# Side-chain swaps in a minibinder against a Pseudomonas DUF6650 family protein

Target sequence: MSKITGISTTFFGISWQPSNTEAEVIIRLLMHLDSKRSLALNEQGDSCHGKPVRPEWLSMSVIQIRDQTVSSMQTMSLSRPAEEIMRAMVCACNNFLSWLESNEKDEDHFMQLNIWLRDMALCIYSLCRNVQLFPGNQLYRLLQRRLPDNVKLSDLEQFKL

Starting binder, 92 residues: SSDEEDEEAVMSARRKALKTFMKVLDGEGTIEELKKALKKVKKQAKKYVKRRLESDDDDESEEEKKRKGKKILKNAANLSKMLLNIAKDRQQ

In silico complex, binder last:
């Protein structure tokens, strides 16, 4: 999988109709992700209150997200679009974790965080759009902050209320 | 403000319905409980729409307020249909 923009906007323009079982898996994953504060970090990598987060906490949160996504993929044989999205999420998590692990005393630590958050936002957007579900306030803020301009966030706003 | 509080009431009901849905999937809740939670979403959506239609807000025409209200009520109905279909299918 590509590191940053391997998740093409053409990929997000493709619609499919999840089966009820697949929609259950996707909704369960989205509910889990809405609880993860690492996905709510700002552009500087700080919490919503502007305070820095500890690297150990961040690593553990990314691991939890990756493991839940893998668990979702293991629950059933997913459709090709759903499998590709979740595999991209796992790949984004592993790339970020590998980079954190490399330990280069990296002042660009937050650049890699922002790449991870953008990749996650693209995947979450696609999942939400195809189950026609507004993603909860925390994930919606992630999408507002991180989605590229050419992705129509308004497609999800129609499901908000 | 009042509009923000009304919107939050709808969103809170939606969060509660989604939590109840998860309990049903985990075998810790019932379809009847989910139906009740989804009725509350519909009730809050109707209340929000009614208050917007009665508002003196001059930013929107009456026609625009009606269009948005229909969309909000449709979203509540679609959420209910989707979650109930999934939950009932799971129990078979």
């Amino acid at each position: 999988m590509s590191k940053i923009t391997g998740i093409s906007t053409t990929f997000f323009g493709i619609s499919w109709q999840p089966s009820n079982t697949e929609a259950e898996v996707i909704i369960r994953l989205l509910m889990h992700l809405d609880s993860k504060r690492s996905l709510a970090l700002n552009e500087q990598g700080d919490s919503c209150h502007g305070k820095p987060v500890r690297p150990e906490w961040l690593s553990m949160s990314v691991i939890q997200i990756r493991d839940q996504t893998v668990s979702s993929m293991q629950t059933m044989s997913l459709s090709r679009p759903a499998e590709e999205i979740m595999r991209a999420m796992v790949c984004a998590c592993n790339n970020f974790l590998s980079w954190l692990e490399s330990n280069e005393k990296d002042e660009d630590h937050f650049m890699q965080l922002n790449i991870w958050l953008r990749d996650m936002a693209l995947c979450i957007y696609s999942l939400c759009r195809n189950v026609q579900l507004f993603p909860g306030n925390q994930l919606y803020r992630l999408l507002q902050r991180r989605l590229p301009d050419n992705v129509k966030l308004s497609d999800l706003e129609q499901f908000k209320l | 403000s009042s509009d923000e509080e009304d919107e939050e009431a709808v969103m809170s009901a939606r969060r509660k319905a989604l939590k109840t849905f998860m309990k049903v999937l985990d075998g810790e809740g019932t379809i009847e409980e989910l139906k009740k939670a989804l009725k509350k979403v519909k009730k809050q959506a109707k209340k929000y729409v009614k208050r917007r239609l009665e508002s003196d807000d001059d930013d929107e025409s009456e026609e625009e307020k009606k269009r948005k209200g229909k969309k909000i009520l449709k979203n509540a109905a679609n959420l209910s249909k989707m979650l109930l279909n999934i939950a009932k299918d799971r129990q078979q």

The site on the DUF6650 protein comprised a helical face from N20 to D34, a stretch around L133 and F134, and the tail from Q158 to L161. The binder met it mainly with helices 1 and 3. All structures and binding outcomes here were predicted computationally, and none was measured. Each variant was built on the baseline, the best design up to that point.

## R15Y and D26S

In binder helix 1, R15 grazed target N137, and D26 formed a salt bridge with target R28. Once both swaps were made, the predicted interaction was undermined, and the baseline stayed. The binder could not be placed reliably. Losing the charge pair may have mattered, as may the new aromatic ring.

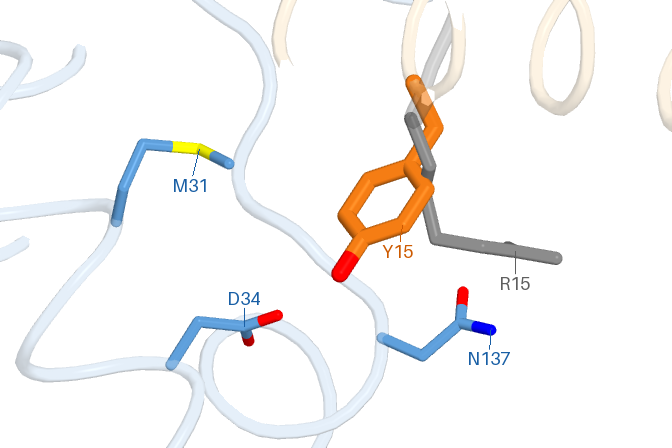
R15Y near target M31, D34 and N137, with the old side chain gray, the new one orange and target residues blue. Throughout, dashed lines are the polar contacts of just the one model drawn; some don't hold up in repeat predictions, and the text doesn't count them.

## K71R and I72V

In binder helix 3, K71 brushed target Q158 and I72 rested on target L161. The variant seemed, in the model, to bind about as strongly as the baseline and was not kept. R71 lay against Q158 and V72 still reached L161, so these conservative swaps apparently did much the same jobs.

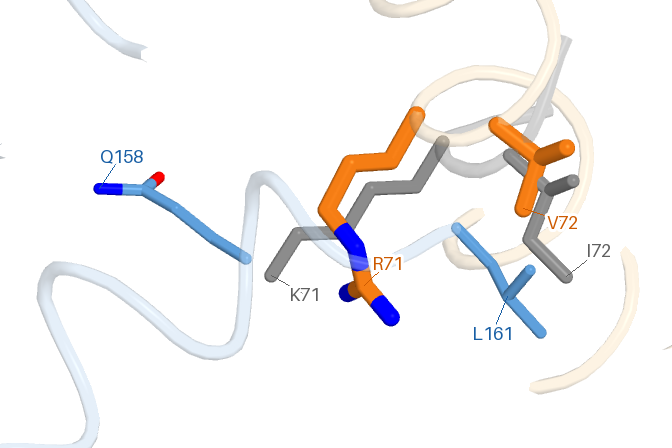
K71R and I72V with target Q158 and L161.

## I86S

Binder I86, in helix 3, lay against target N20 and E24. Following the swap, the modelled complex was less stable, and the variant was dropped. No dependable arrangement emerged. Small, polar serine probably could not replace the nonpolar surface that isoleucine offered the target helix.

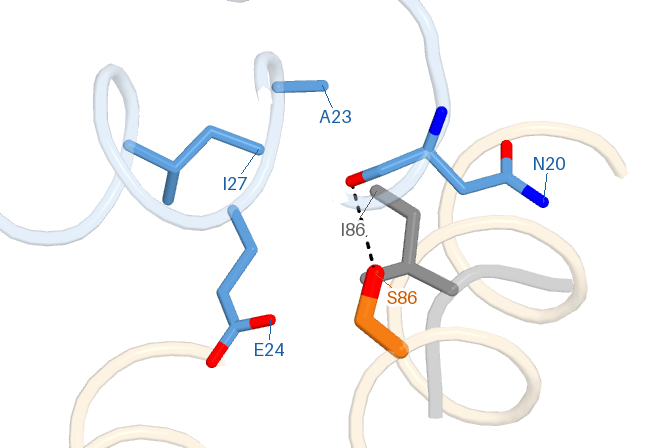
I86S with target N20, A23, E24 and I27.

## A13L and D89E

Binder A13, in helix 1, had no lasting target contact, while D89, in helix 3, touched target N20. The variant was predicted to preserve affinity, and the baseline stood. L13 also made no lasting contact. The longer E89 added a hydrogen bond to N20, but binder R14 lost one to the target F159 backbone.

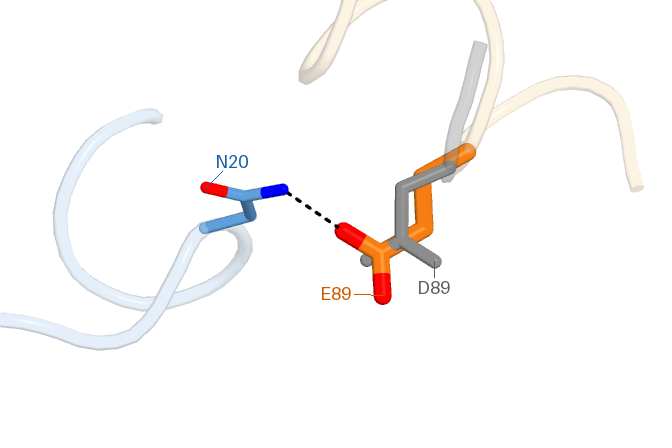
D89E beside target N20.

## M22L and D89E

Binder M22, in helix 1, sat against target R28 and M31, and D89 again started against N20. With these swaps, the predicted interaction was greatly strengthened, and the variant became the baseline.

L22 kept the same partners and E89 hydrogen-bonded to N20. Binder R14 moved its hydrogen bonding from the target tail to the F134 backbone, and binder N75 gained a bond to the target K160 backbone. Since D89E had brought no gain alongside A13L, leucine was the likelier contributor, though it was never tested alone. Being less flexible than methionine, it may settle into place at lower cost.

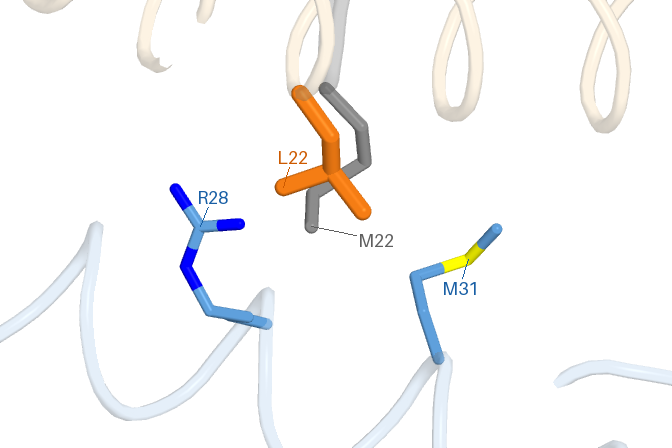
M22L with target R28 and M31.

## N75L and R90H

In binder helix 3, N75 hydrogen-bonded to the backbone of target Q158 and K160 and touched F159, while R90 paired with target E24. Predicted binding seemed about as strong as the baseline's, and neither swap was kept. L75 nestled against Q158, F159 and L161, and H90 hydrogen-bonded to E24. Nonpolar contact may have made up for the lost backbone bonds.

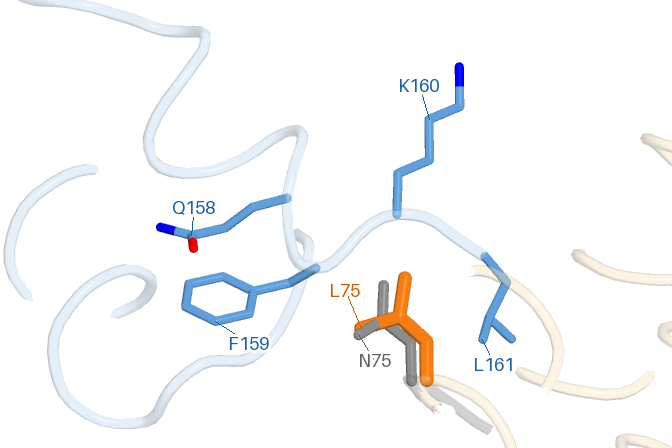
N75L with target Q158, F159, K160 and L161.

## F21Y and L22A

In binder helix 1, F21 leaned on target I27, and L22 on target R28 and M31. The computed complex was far less stable afterward, so both swaps were discarded. The binder found no convincing placement. A hydroxyl beside I27, the bulk lost at position 22, or both could have spoiled this largely nonpolar patch.

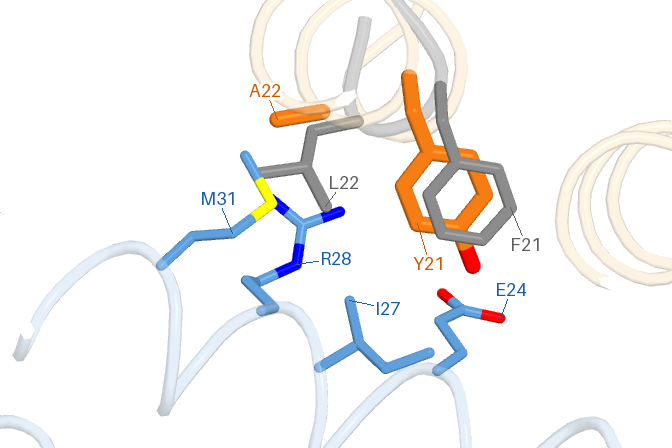
F21Y and L22A with target E24, I27, R28 and M31.

## L18V and A76S

Binder L18, in helix 1, contacted target M31, and A76, in helix 3, only skimmed target L161. The variant was predicted to lower affinity sharply and was set aside. Both new residues kept those contacts, but binder R14 lost its bond to F134, and N75 lost its bond to K160 and its contact with F159. Valine is shorter and less suited to helices than leucine, which may have shifted the fit, although serine could share responsibility.

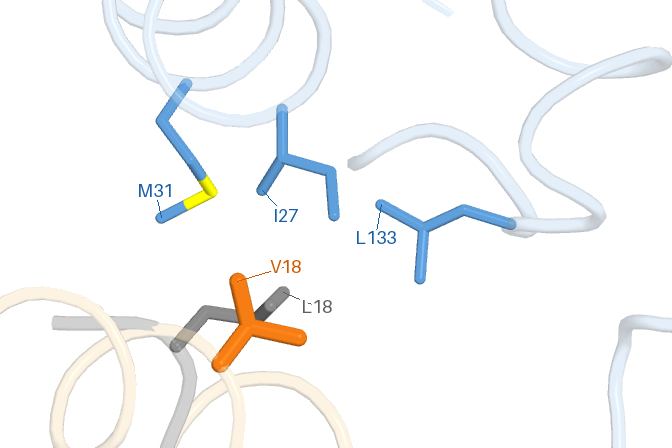
L18V with target I27, M31 and L133.

## F21M and L22F

Binder F21 again began against target I27, and L22 against R28 and M31. Once the swaps were made, the modelled interaction was badly undermined, leaving the baseline in place. M21 made no persistent contact, while F22 spread across I27, R28 and M31, and binder R14 lost its bond to F134. Moving the ring one position along apparently did not reproduce the original fit.

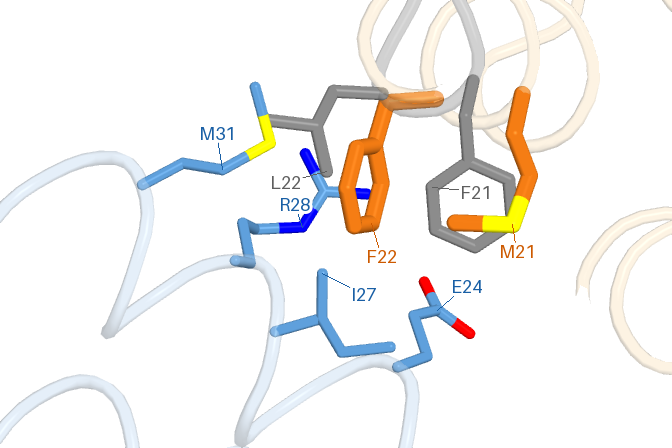
F21M and L22F with target E24, I27, R28 and M31.

## R15Y and I86D

Binder R15 now lightly touched target M31, and I86 lay against target N20 and E24. The variant seemed to bind far less strongly in the prediction and was rejected. Its position on the target was uncertain. Aspartate would remove nonpolar bulk and put a negative charge near E24, but R15Y had also appeared in an earlier weakened variant, so either could have contributed.

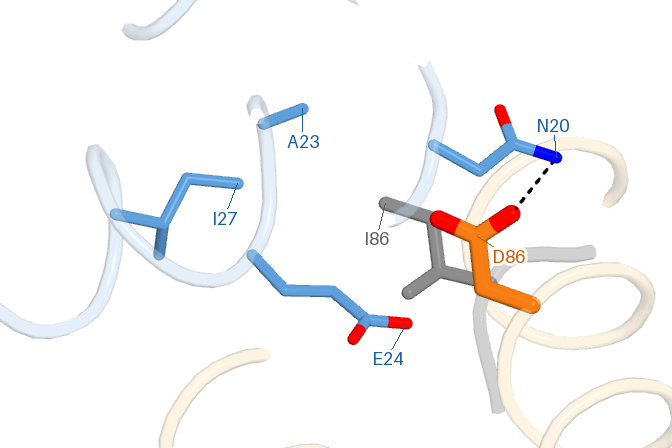
I86D with target N20, A23, E24 and I27.

## R14Q

Binder R14, in helix 1, hydrogen-bonded to the target F134 backbone and touched F134 and L161. Following the swap, the predicted complex was more stable, and this became the baseline.

Q14 kept the backbone bond and the L161 contact. Binder R15 gained a salt bridge with target D34, and binder L18 reached target L133. The bond evidently needed no positive charge, and the smaller glutamine may have let the helix seat better.

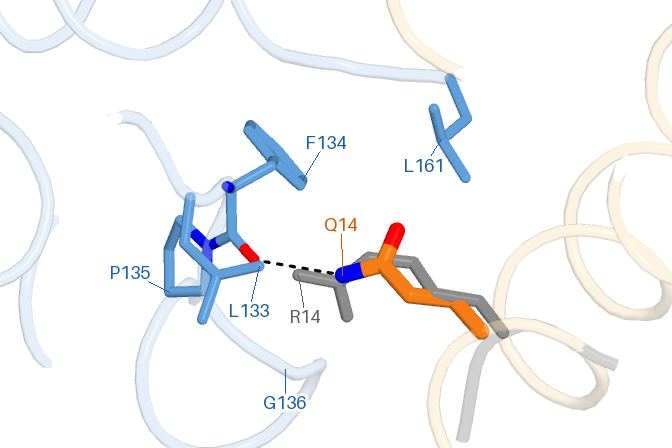
R14Q with target L133, F134, P135, G136 and L161.

## Q14N and L22R

Binder Q14 bonded to the target F134 backbone and touched L161, while L22 covered target R28 and M31. The variant was predicted to be strongly affinity-lowering and was not kept. No reliable complex was obtained. Asparagine may be too short to reach F134, and arginine would bring a like charge next to R28.

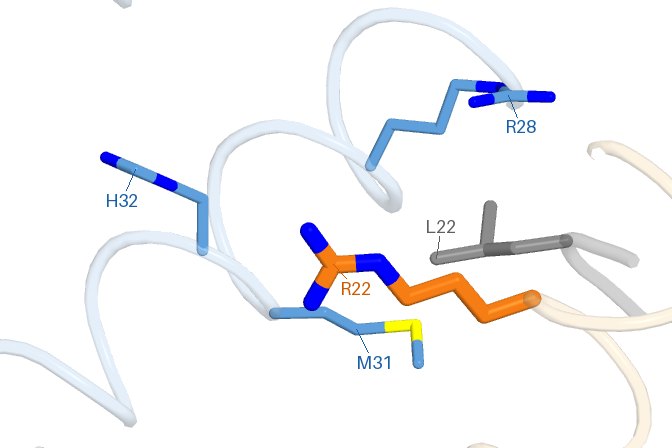
L22R with target R28, M31 and H32.

## E7R and L25K

In binder helix 1, E7 formed a salt bridge with target K160, and L25 touched target E24. With both swaps made, the computed interaction was strengthened, and they were carried forward.

K25 kept its contact with E24 and added a salt bridge, and binder F21 now touched E24 too. R7 lay along K160 despite their like charges and hydrogen-bonded to the L161 backbone. The new polar contacts plausibly outweighed the lost charge pair, but neither swap was tested alone.

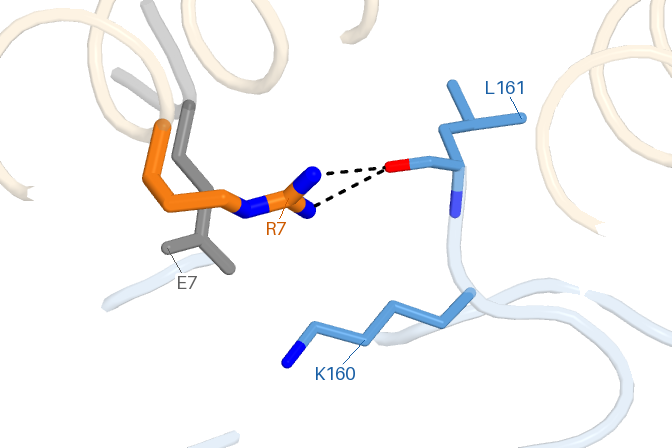
E7R with target K160 and L161.

## K25R

Binder K25 lay against target E24 and formed a salt bridge with it. The arginine variant seemed, by prediction, to bind far less strongly, so lysine stayed. R25 made the same contacts, which therefore did not explain the drop.

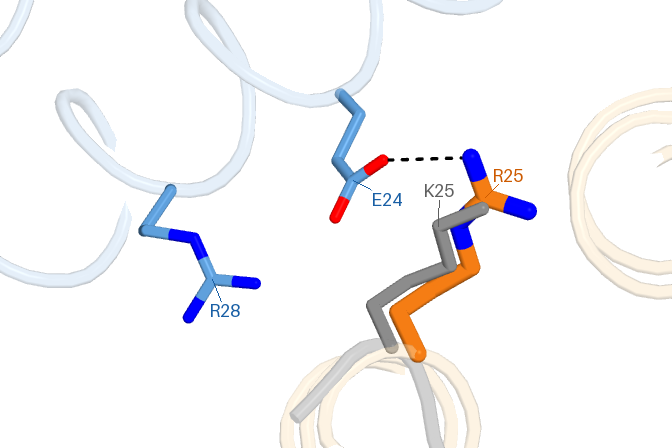
K25R with target E24 and R28.

## I72W and I86R

In binder helix 3, I72 touched target L161 and I86 touched target N20. Following these swaps, the modelled complex was less stable, and the baseline was retained. W72 still met L161, while R86 hydrogen-bonded to N20 and reached A23. However, binder K25 and F21 lost their salt bridge and contact, respectively, with E24, and binder K71 left Q158. Either large side chain may have nudged the binder out of place.

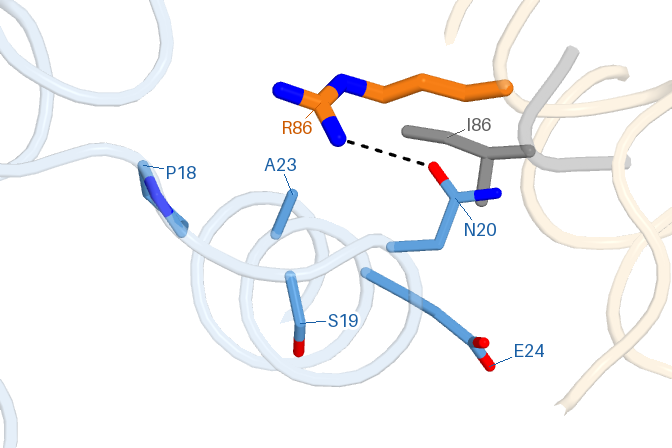
I86R with target P18, S19, N20, A23 and E24.

## The final design

The best design carried E7R, R14Q, M22L, L25K and D89E. It had a confidently modelled interface and was predicted to bind far better than the start.

Final sequence: SSDEEDREAVMSAQRKALKTFLKVKDGEGTIEELKKALKKVKKQAKKYVKRRLESDDDDESEEEKKRKGKKILKNAANLSKMLLNIAKERQQ

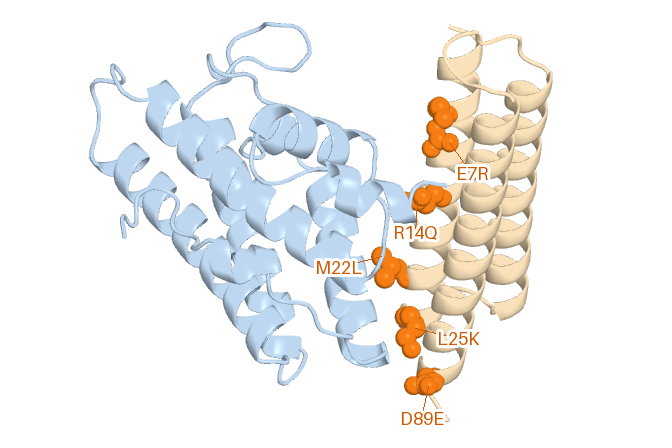
The whole final complex, with the target pale blue, the binder pale orange and side chains that differ from the start as orange spheres.

## What this target wants from a binder

The predictions favored a nonpolar center on helix 1, with binder L18, F21 and L22 covering target I27, M31, L133 and the side of R28. They also favored isoleucine at binder position 86, beside target N20. Every variant that replaced one of these four fared worse, though most carried another swap too.

Around that center, the favored design used polar residues of suitable reach: binder Q14 to the target F134 backbone, R15 to D34, K25 to E24, D26 to R28 and E89 to N20. The target's tail was held by binder R7, V10, I72 and N75 and appeared more forgiving, accepting valine at 72 and leucine at 75 in paired swaps.

The predictions argued against small, aromatic or charged replacements for L22, polar or charged residues at 86, and arginine at 25, with tyrosine at 15 and asparagine at 14 also suspect.